# Mutations in a nanobody against a bacterial reactive intermediate/imine deaminase

The target is a bacterial reactive intermediate/imine deaminase: MTGDRCTHTLITGEHFPKPAGPYSPGVSFERLVFVSGQGAVDPAAGKISSADTEMQTEQVLKNVQAILEASGSGLDYVLRCGVYLTDISEFRKMNAGYERMFGRHRPARTTVQVAALPGPEMKVEIDVIAYVP

The starting nanobody, numbered sequentially along its chain, is: QVQLQESGGGLVQPGGSLRLSCAASGFNFQYRSMNWVRQAPGEGREWVSSINYDGSRKYYADSVKGRFTIARDNVKNTLYLLMDSLKSDDTAVYYCARGPAMARRNVEGYVSWGQGTQVTVSS

Folding the sequences together gives this model.
């Protein structure tokens, strides 16, 4: 039992939403950090506060940043994003919030429309892979 | 263009106080964690303090705990270091830097740095 190597760490903290199911907000392994898909839940309010896709994208990435910083990473160190929209016609609104949060940093990205997201108010969900500097 | 500009350094006697400021522009300061780092003459860079993007988590090197306070104003895009009970060992150039907010000794991964402000504690 004590001889088992556990080389990954489950990320926990107070400043990002609690998981809505049997998964972690994020997991780190070596210098890599994997952040579970985030919706736009405002952690102080416990709910999604805006119906606007641009504003939801900002809140999603605030949640991602909080999870990343709990492991010593941050938005400047993101390598890849998955972006999942309920309505691809809102691509430009998503990009506006996304660019505001990332600034000049340009992770690899996939953007797709999905048939549904887990909450009826969710317009966007984002997951990331990042590294610890 | 990202810019970080420190101010507020100077000469002070042991036991004195200073408040350092760092004005930030060219990036979304309110969404980024910030750090204070110092470098004494002939020494490497030493991490001093960190604050996350919304100010809810603050970290301090053991050598400054209880004497220094990090703060930020996200409306004015300014980072602060309030230094009390200054000692001769605090003499250094102080830099603000953009990077992860955590307790750390290694600052290699910080992505933006200011030019520094000199703090001299002399009896």

All structures and binding effects described here are computed predictions, and none is an experimental measurement.

## Y31L+R98N+P100S

In the starting binder, Tyr31 of CDR1 lies against the target's Lys62 and Met101, with a backbone hydrogen bond to Gln65. In CDR3, Arg98 forms a salt bridge with target Asp76, and Pro100 rests on target Gly72, Ser73, Tyr77 and Pro133. The prediction for Y31L+R98N+P100S is a far worse binder, so the starting design remains the incumbent, the best so far. No reliable complex emerges. Losing the charge pair or the rigid proline may be responsible, but the mutations cannot be separated.

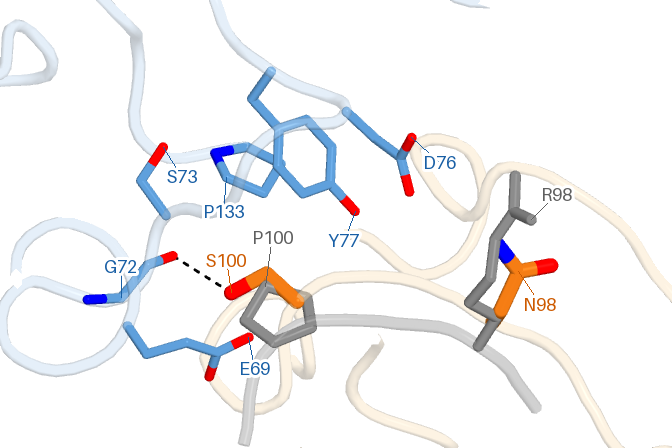
P100S and R98N near target Asp76, Tyr77 and Pro133, with old side chains gray, new ones orange and target residues blue. Each close-up shows one of several predicted models, with close polar atoms joined by dashes; some don't hold up in repeat predictions, and the text doesn't count them.

## R57Y+P100V+G109Y

Besides Pro100, this design replaces Arg57 of CDR2, which touches target His15, and Gly109 of CDR3, whose backbone hydrogen-bonds to target Tyr77. Carrying R57Y+P100V+G109Y, the binder is expected to attach far less firmly, and the incumbent stays. Its placement is uncertain. Proline restricts a backbone and glycine permits unusual turns, so replacing both could reshape CDR3.

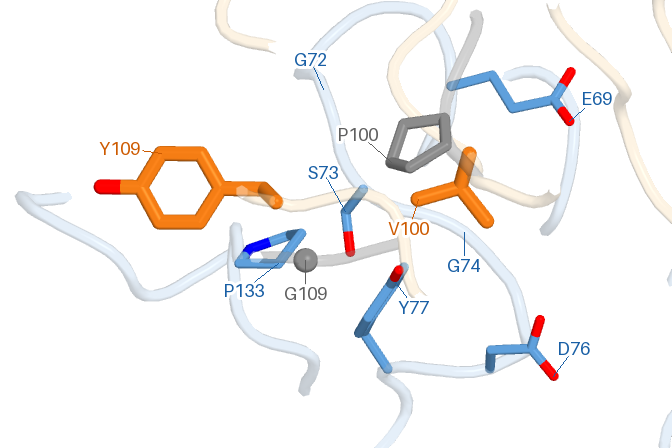
P100V and G109Y beside target Gly72, Ser73, Tyr77 and Pro133.

## M102H

Met102 of CDR3 lies against Gly72, in a target loop that follows a helix. When introduced into this binder, M102H improves predicted binding, and the design becomes the incumbent. His102 contacts target Ser71 and Gly72 and hydrogen-bonds to the backbone of Glu69 and Gly72. Elsewhere, binder Tyr31 gains contact with target Arg100, and binder Tyr53 with target Lys62. Histidine probably suits this site because, unlike methionine, it can donate a hydrogen bond to exposed backbone carbonyls.

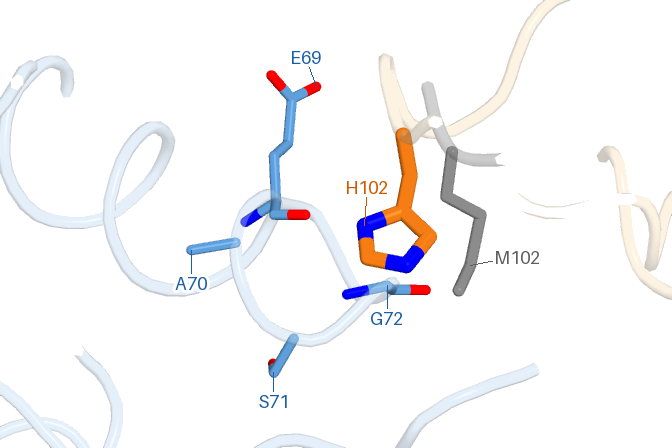
M102H with target Glu69, Ala70, Ser71 and Gly72.

## Y31V+R57Y

The incumbent's Tyr31 touches target Lys62, Arg100 and Met101, while its Arg57 meets target His15 and now forms a salt bridge with Glu69. Y31V+R57Y gives a better predicted binder, and both mutations are carried forward. Val31 keeps contact with target Met101 and makes a backbone hydrogen bond to Gln65. Tyr57 lies against target His15 and hydrogen-bonds to Glu69. A compact hydrophobe may suffice at the first site and an aromatic ring may suit the second, but neither can be credited alone.

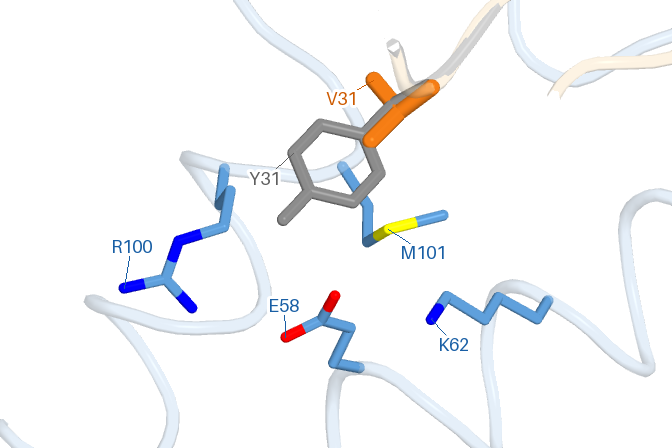
Y31V near target Lys62, Arg100 and Met101.

## G26D+V31Y+Y53K

In CDR1, Gly26 only grazes target Arg104, and Val31 contacts target Gln65 and Met101. Tyr53 of CDR2 leans on target Lys62. With G26D+V31Y+Y53K, the binder is predicted to hold the target much less firmly, and the design is dropped. No dependable binding mode is found. Lys53 could be repelled by target Lys62, although the other mutations may contribute.

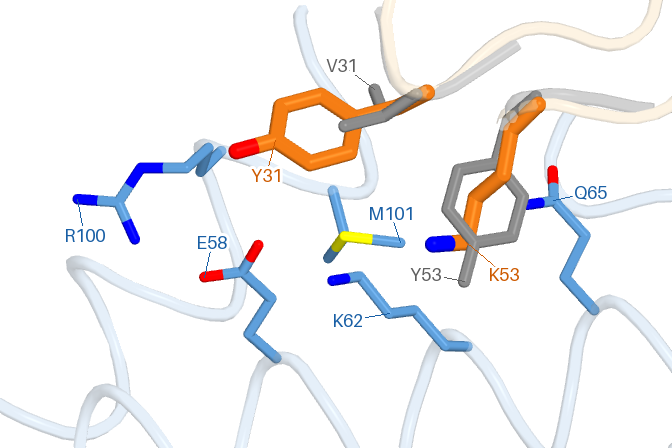
V31Y and Y53K, overlaid on the incumbent's pose, near target Lys62, Gln65 and Met101.

## G26R+G99E+G109M

Three binder glycines change here: Gly26 at the edge of target Arg104, Gly99 of CDR3 in faint contact with target Tyr77, and Gly109, bonded through its backbone to that tyrosine. Introducing G26R+G99E+G109M severely impairs modelled binding, leaving the incumbent in place. The new contacts cannot be read with confidence, but long side chains may crowd positions that previously had none.

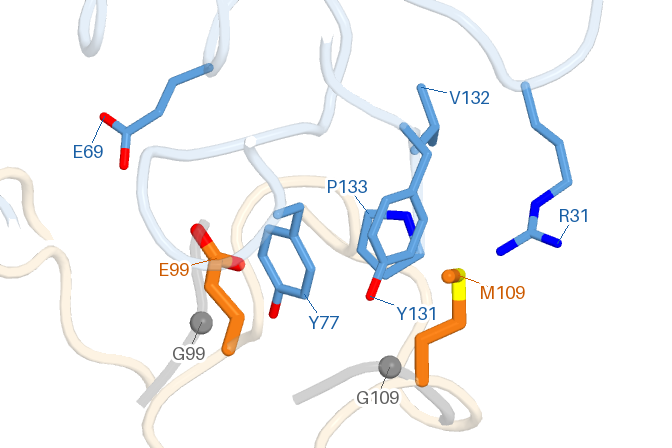
G99E and G109M, superimposed on the incumbent's pose, near target Tyr77 and Pro133.

## Y53F

Binder Tyr53, which rests against target Lys62, loses only its hydroxyl. The computed result of Y53F is a worse binder, and the incumbent keeps its tyrosine. Phe53 lies on target Gln65, Ala66 and Glu69, with a backbone hydrogen bond to the last. That glutamate gains a bond from binder Asn52 but loses one from the backbone of binder Ala101. Binder Ser56 reaches target His15, and binder Pro100 exchanges target Ser73 for Pro133. These mixed changes do not clearly explain the decline.

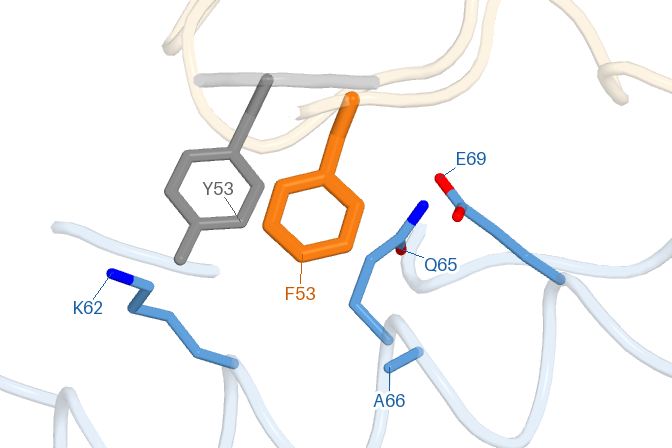
Y53F with target Lys62, Gln65, Ala66 and Glu69.

## N52Q+R98S

Asn52 of CDR2 hardly reaches target Glu69, whereas binder Arg98 pairs with target Asp76. Carrying N52Q+R98S, the binder is expected to attach far more weakly, and neither mutation is kept. The complex is poorly defined. Serine cannot replace the salt bridge, a plausible cause, though the longer glutamine may also interfere.

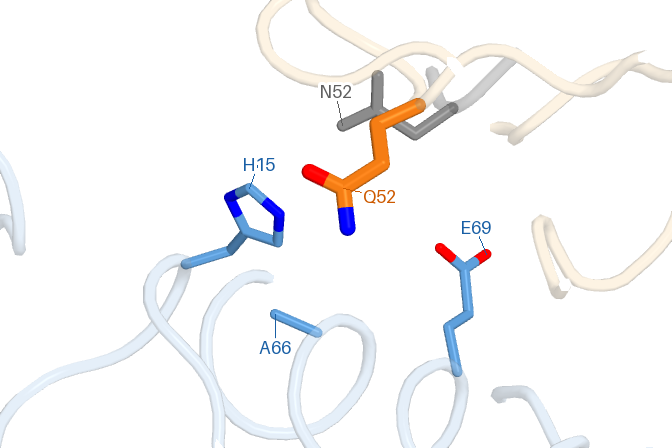
N52Q near target His15, Ala66 and Glu69.

## R98N+P100Q+R104I

Within CDR3, Arg98 pairs with target Asp76, Pro100 covers target Gly72, Ser73 and Tyr77, and Arg104 brushes target Gly72 and Pro133. Placed in the incumbent, R98N+P100Q+R104I greatly impairs predicted binding and is discarded. No trustworthy arrangement results. The loop loses two positive charges and its proline, which may loosen its hold around target Asp76.

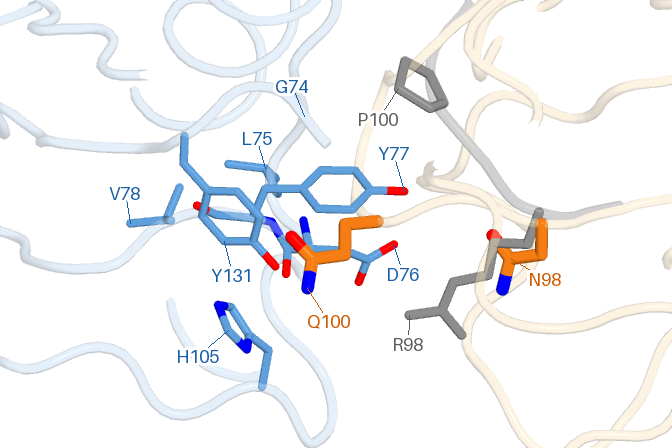
P100Q and R98N, overlaid on the incumbent's pose, near target Asp76 and Tyr77.

## N52H

Binder Asn52, in marginal contact with target Glu69, now changes alone. N52H yields a far worse predicted binder, so the incumbent stands. His52 settles against target His15, while binder His102 loses its packing against target Gly72. The larger ring may shift the binder at the expense of CDR3, although so small a contact change hardly accounts for so large a loss.

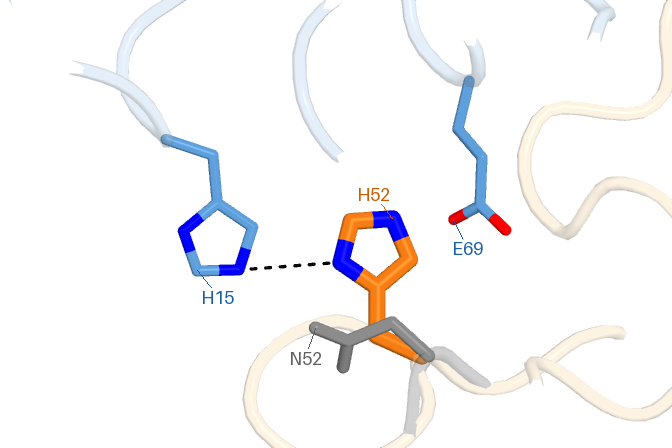
N52H with target His15 and Glu69.

## A101H+V111I

In CDR3, the Ala101 backbone hydrogen-bonds to target Glu69, and Val111 sits against target Asp76 and Tyr77. With A101H+V111I, the binder is predicted to attach much less firmly, and the pair is rejected. His101 touches and hydrogen-bonds to target Glu69, and binder Asn106 gains a bond to the backbone of target Pro133. However, Ile111 retains only target Asp76, and binder His102 slips from target Gly72. The new polar contacts apparently fail to compensate for a poorer fit.

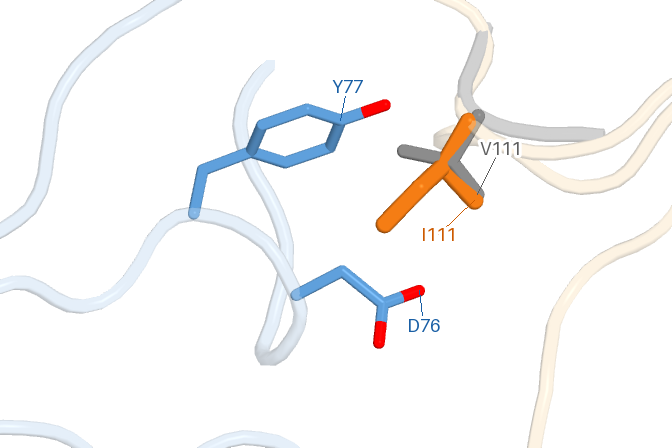
V111I beside target Asp76 and Tyr77.

## Y53D+H102P+A103P

Binder Tyr53 meets target Lys62, and binder His102 bonds to the backbone of target Glu69 while touching Ser71 and Gly72. Ala103 of CDR3 has no consistent partner. Once introduced, Y53D+H102P+A103P sharply impairs computed binding, and the incumbent is retained. The binder cannot be placed reliably. Consecutive prolines could distort CDR3, and two contacting rings disappear as well.

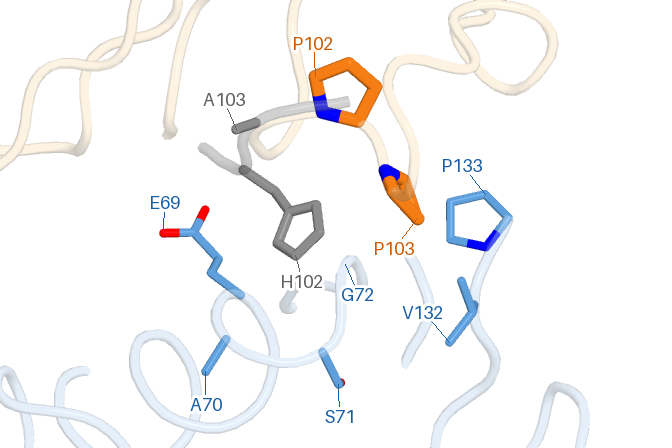
H102P and A103P, superimposed on the incumbent's pose, near target Glu69, Gly72 and Pro133.

## S33G+N52H+Y53F

Ser33 of CDR1 hydrogen-bonds to target Glu69, binder Asn52 skims the same residue, and binder Tyr53 touches target Lys62. The prediction for S33G+N52H+Y53F is a better binder, which becomes the incumbent.

Gly33 and Phe53 both form backbone hydrogen bonds to target Glu69, and His52 lies against it. Phe53 spans target Lys62, Gln65, Ala66 and Glu69 along the helix, and binder Val31 adds target Lys62 and Leu75. In exchange, binder Pro100 leaves target Gly72 and Ser73, binder Ala101 loses its bond to target Glu69, and binder Asp54 approaches that like charge.

N52H and Y53F are each unfavorable alone, so their effect depends on context. Removing the serine side chain may let the glutamate approach the binder's backbone and both rings settle around it, but no design isolates S33G.

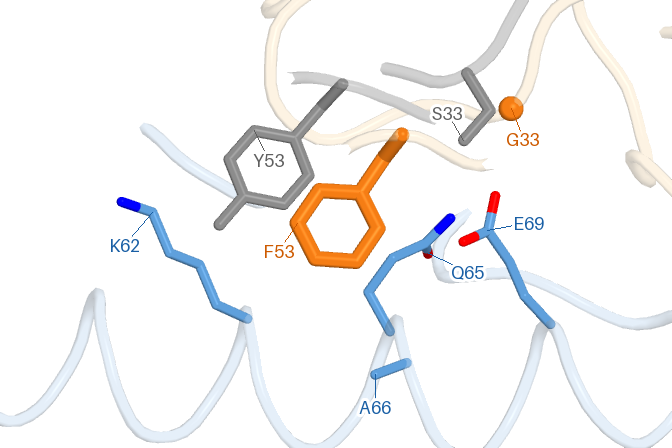
Y53F and S33G with target Lys62, Gln65, Ala66 and Glu69.

## R32S

Arg32 of CDR1 lies along target Leu75 and Asp76, forms a salt bridge with the latter, and hydrogen-bonds to the backbone of target Met101 and Phe102. Carrying R32S, the binder is expected to attach far less firmly, so arginine stays. Ser32 only grazes target Gln65 and Glu69. Binder Val31 also loses target Lys62, and binder Val111 loses target Asp76. Serine presumably lacks the reach and charge to engage the aspartate and the helix backbone together.

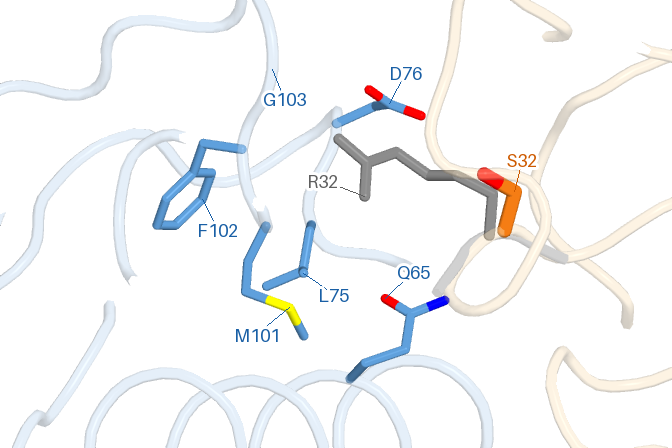
R32S near target Leu75, Asp76, Met101 and Phe102.

## R32E+H52V+V111Y

This design alters binder Arg32, the partner of target Asp76, together with His52, which touches target Glu69, and Val111, which touches target Asp76 and Tyr77. In this binder, R32E+H52V+V111Y strongly impairs predicted binding and is not kept. No convincing complex forms. Repulsion between Glu32 and target Asp76 is a likely contributor, though the two size changes may also matter.

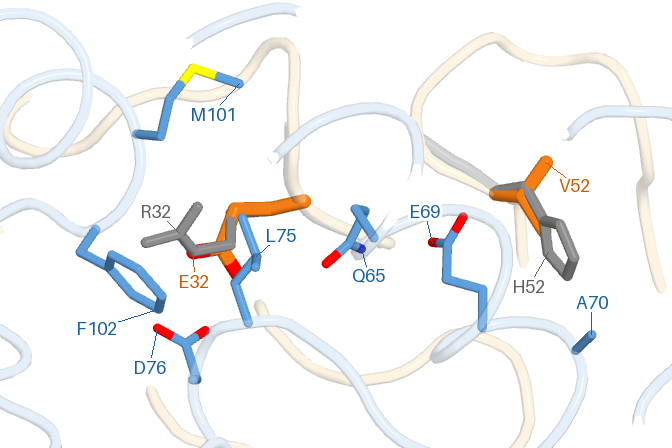
R32E and H52V, overlaid on the incumbent's pose, near target Glu69, Asp76 and Met101.

## Y57F+R98S+Y110G

Binder Tyr57 rests on target His15, Arg98 pairs with target Asp76, and Tyr110 of CDR3 lightly touches target Tyr77. Y57F+R98S+Y110G makes a far worse predicted binder, and the incumbent is unchanged. Without a reliable structure the cause is uncertain, but the missing salt bridge is again a candidate.

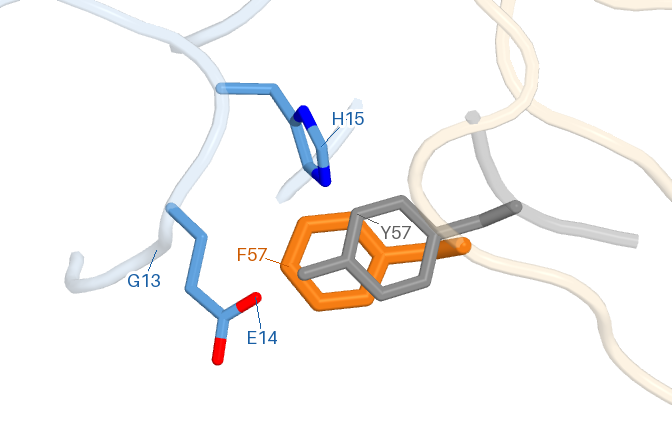
Y57F beside target Gly13, Glu14 and His15.

## R98Y

Binder Arg98, salt-bridged to target Asp76, is here the only residue replaced. With R98Y, the binder is predicted to hold on much less firmly, and the mutation is dropped. No well-defined binding mode remains. This single change implicates position 98 directly. Tyrosine's bulk may play a part, but lost charge would also fit the designs containing asparagine or serine here.

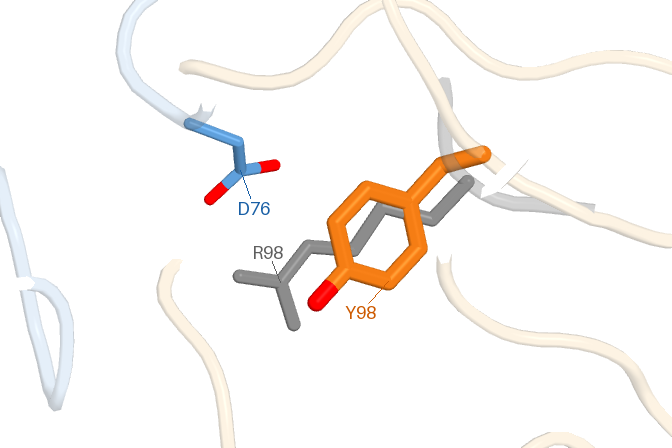
R98Y, superimposed on the incumbent's pose, beside target Asp76.

## Y57N+R104E+G109V

The incumbent's Tyr57 contacts target His15, its Arg104 now hydrogen-bonds to the backbone of target Pro133, and its Gly109 backbone bonds to target Tyr77. When introduced together, Y57N+R104E+G109V severely impairs modelled binding, and the incumbent holds. The new contacts are unresolved. Pro133 ends the target chain, so its carboxylate might repel Glu104, while losing the ring or the glycine could be just as important.

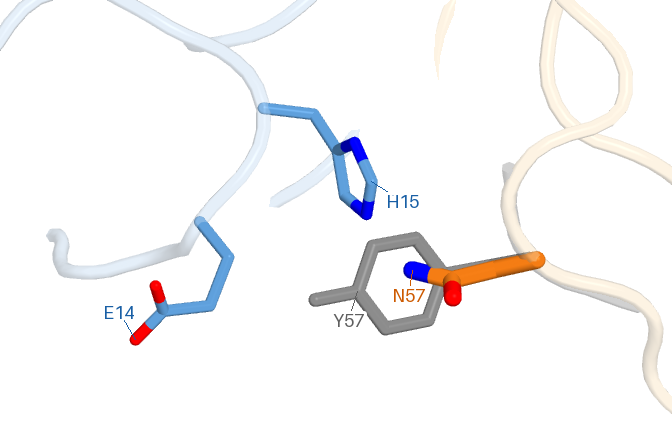
Y57N, overlaid on the incumbent's pose, near target Glu14 and His15.

## Y31V+S33G+N52H+Y53F+R57Y+M102H

The best design overall carries these six mutations. It is predicted to bind far better than the starting nanobody, with a confidently modelled interface.

Its sequence is: QVQLQESGGGLVQPGGSLRLSCAASGFNFQVRGMNWVRQAPGEGREWVSSIHFDGSYKYYADSVKGRFTIARDNVKNTLYLLMDSLKSDDTAVYYCARGPAHARRNVEGYVSWGQGTQVTVSS

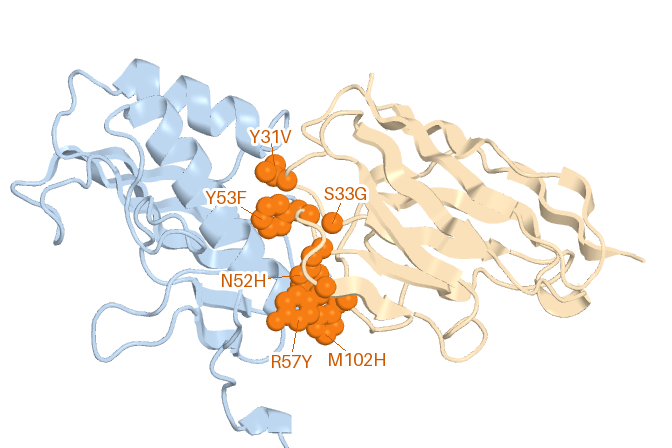
The whole final complex, with the target pale blue, the binder pale orange and the mutated side chains as orange spheres.

The predictions favor a binder that meets target Asp76 with arginines at positions 32 and 98, since replacing either alone is very costly. At target Glu69 and its helix, they favor backbone hydrogen bonds and ring packing, supplied by binder Gly33, His52 and Phe53 as a set. Histidine is preferred to methionine at binder position 102, beside target Gly72. A compact Val31 against target Met101 and an aromatic Tyr57 against target His15 are supported as a pair.

Around target Tyr77, the predictions favor keeping binder Pro100, Gly109 and Val111, although these change only alongside other mutations. They argue against removing or reversing the charge facing target Asp76, against introducing N52H or Y53F alone and, more tentatively, against adding bulk or consecutive prolines to CDR3.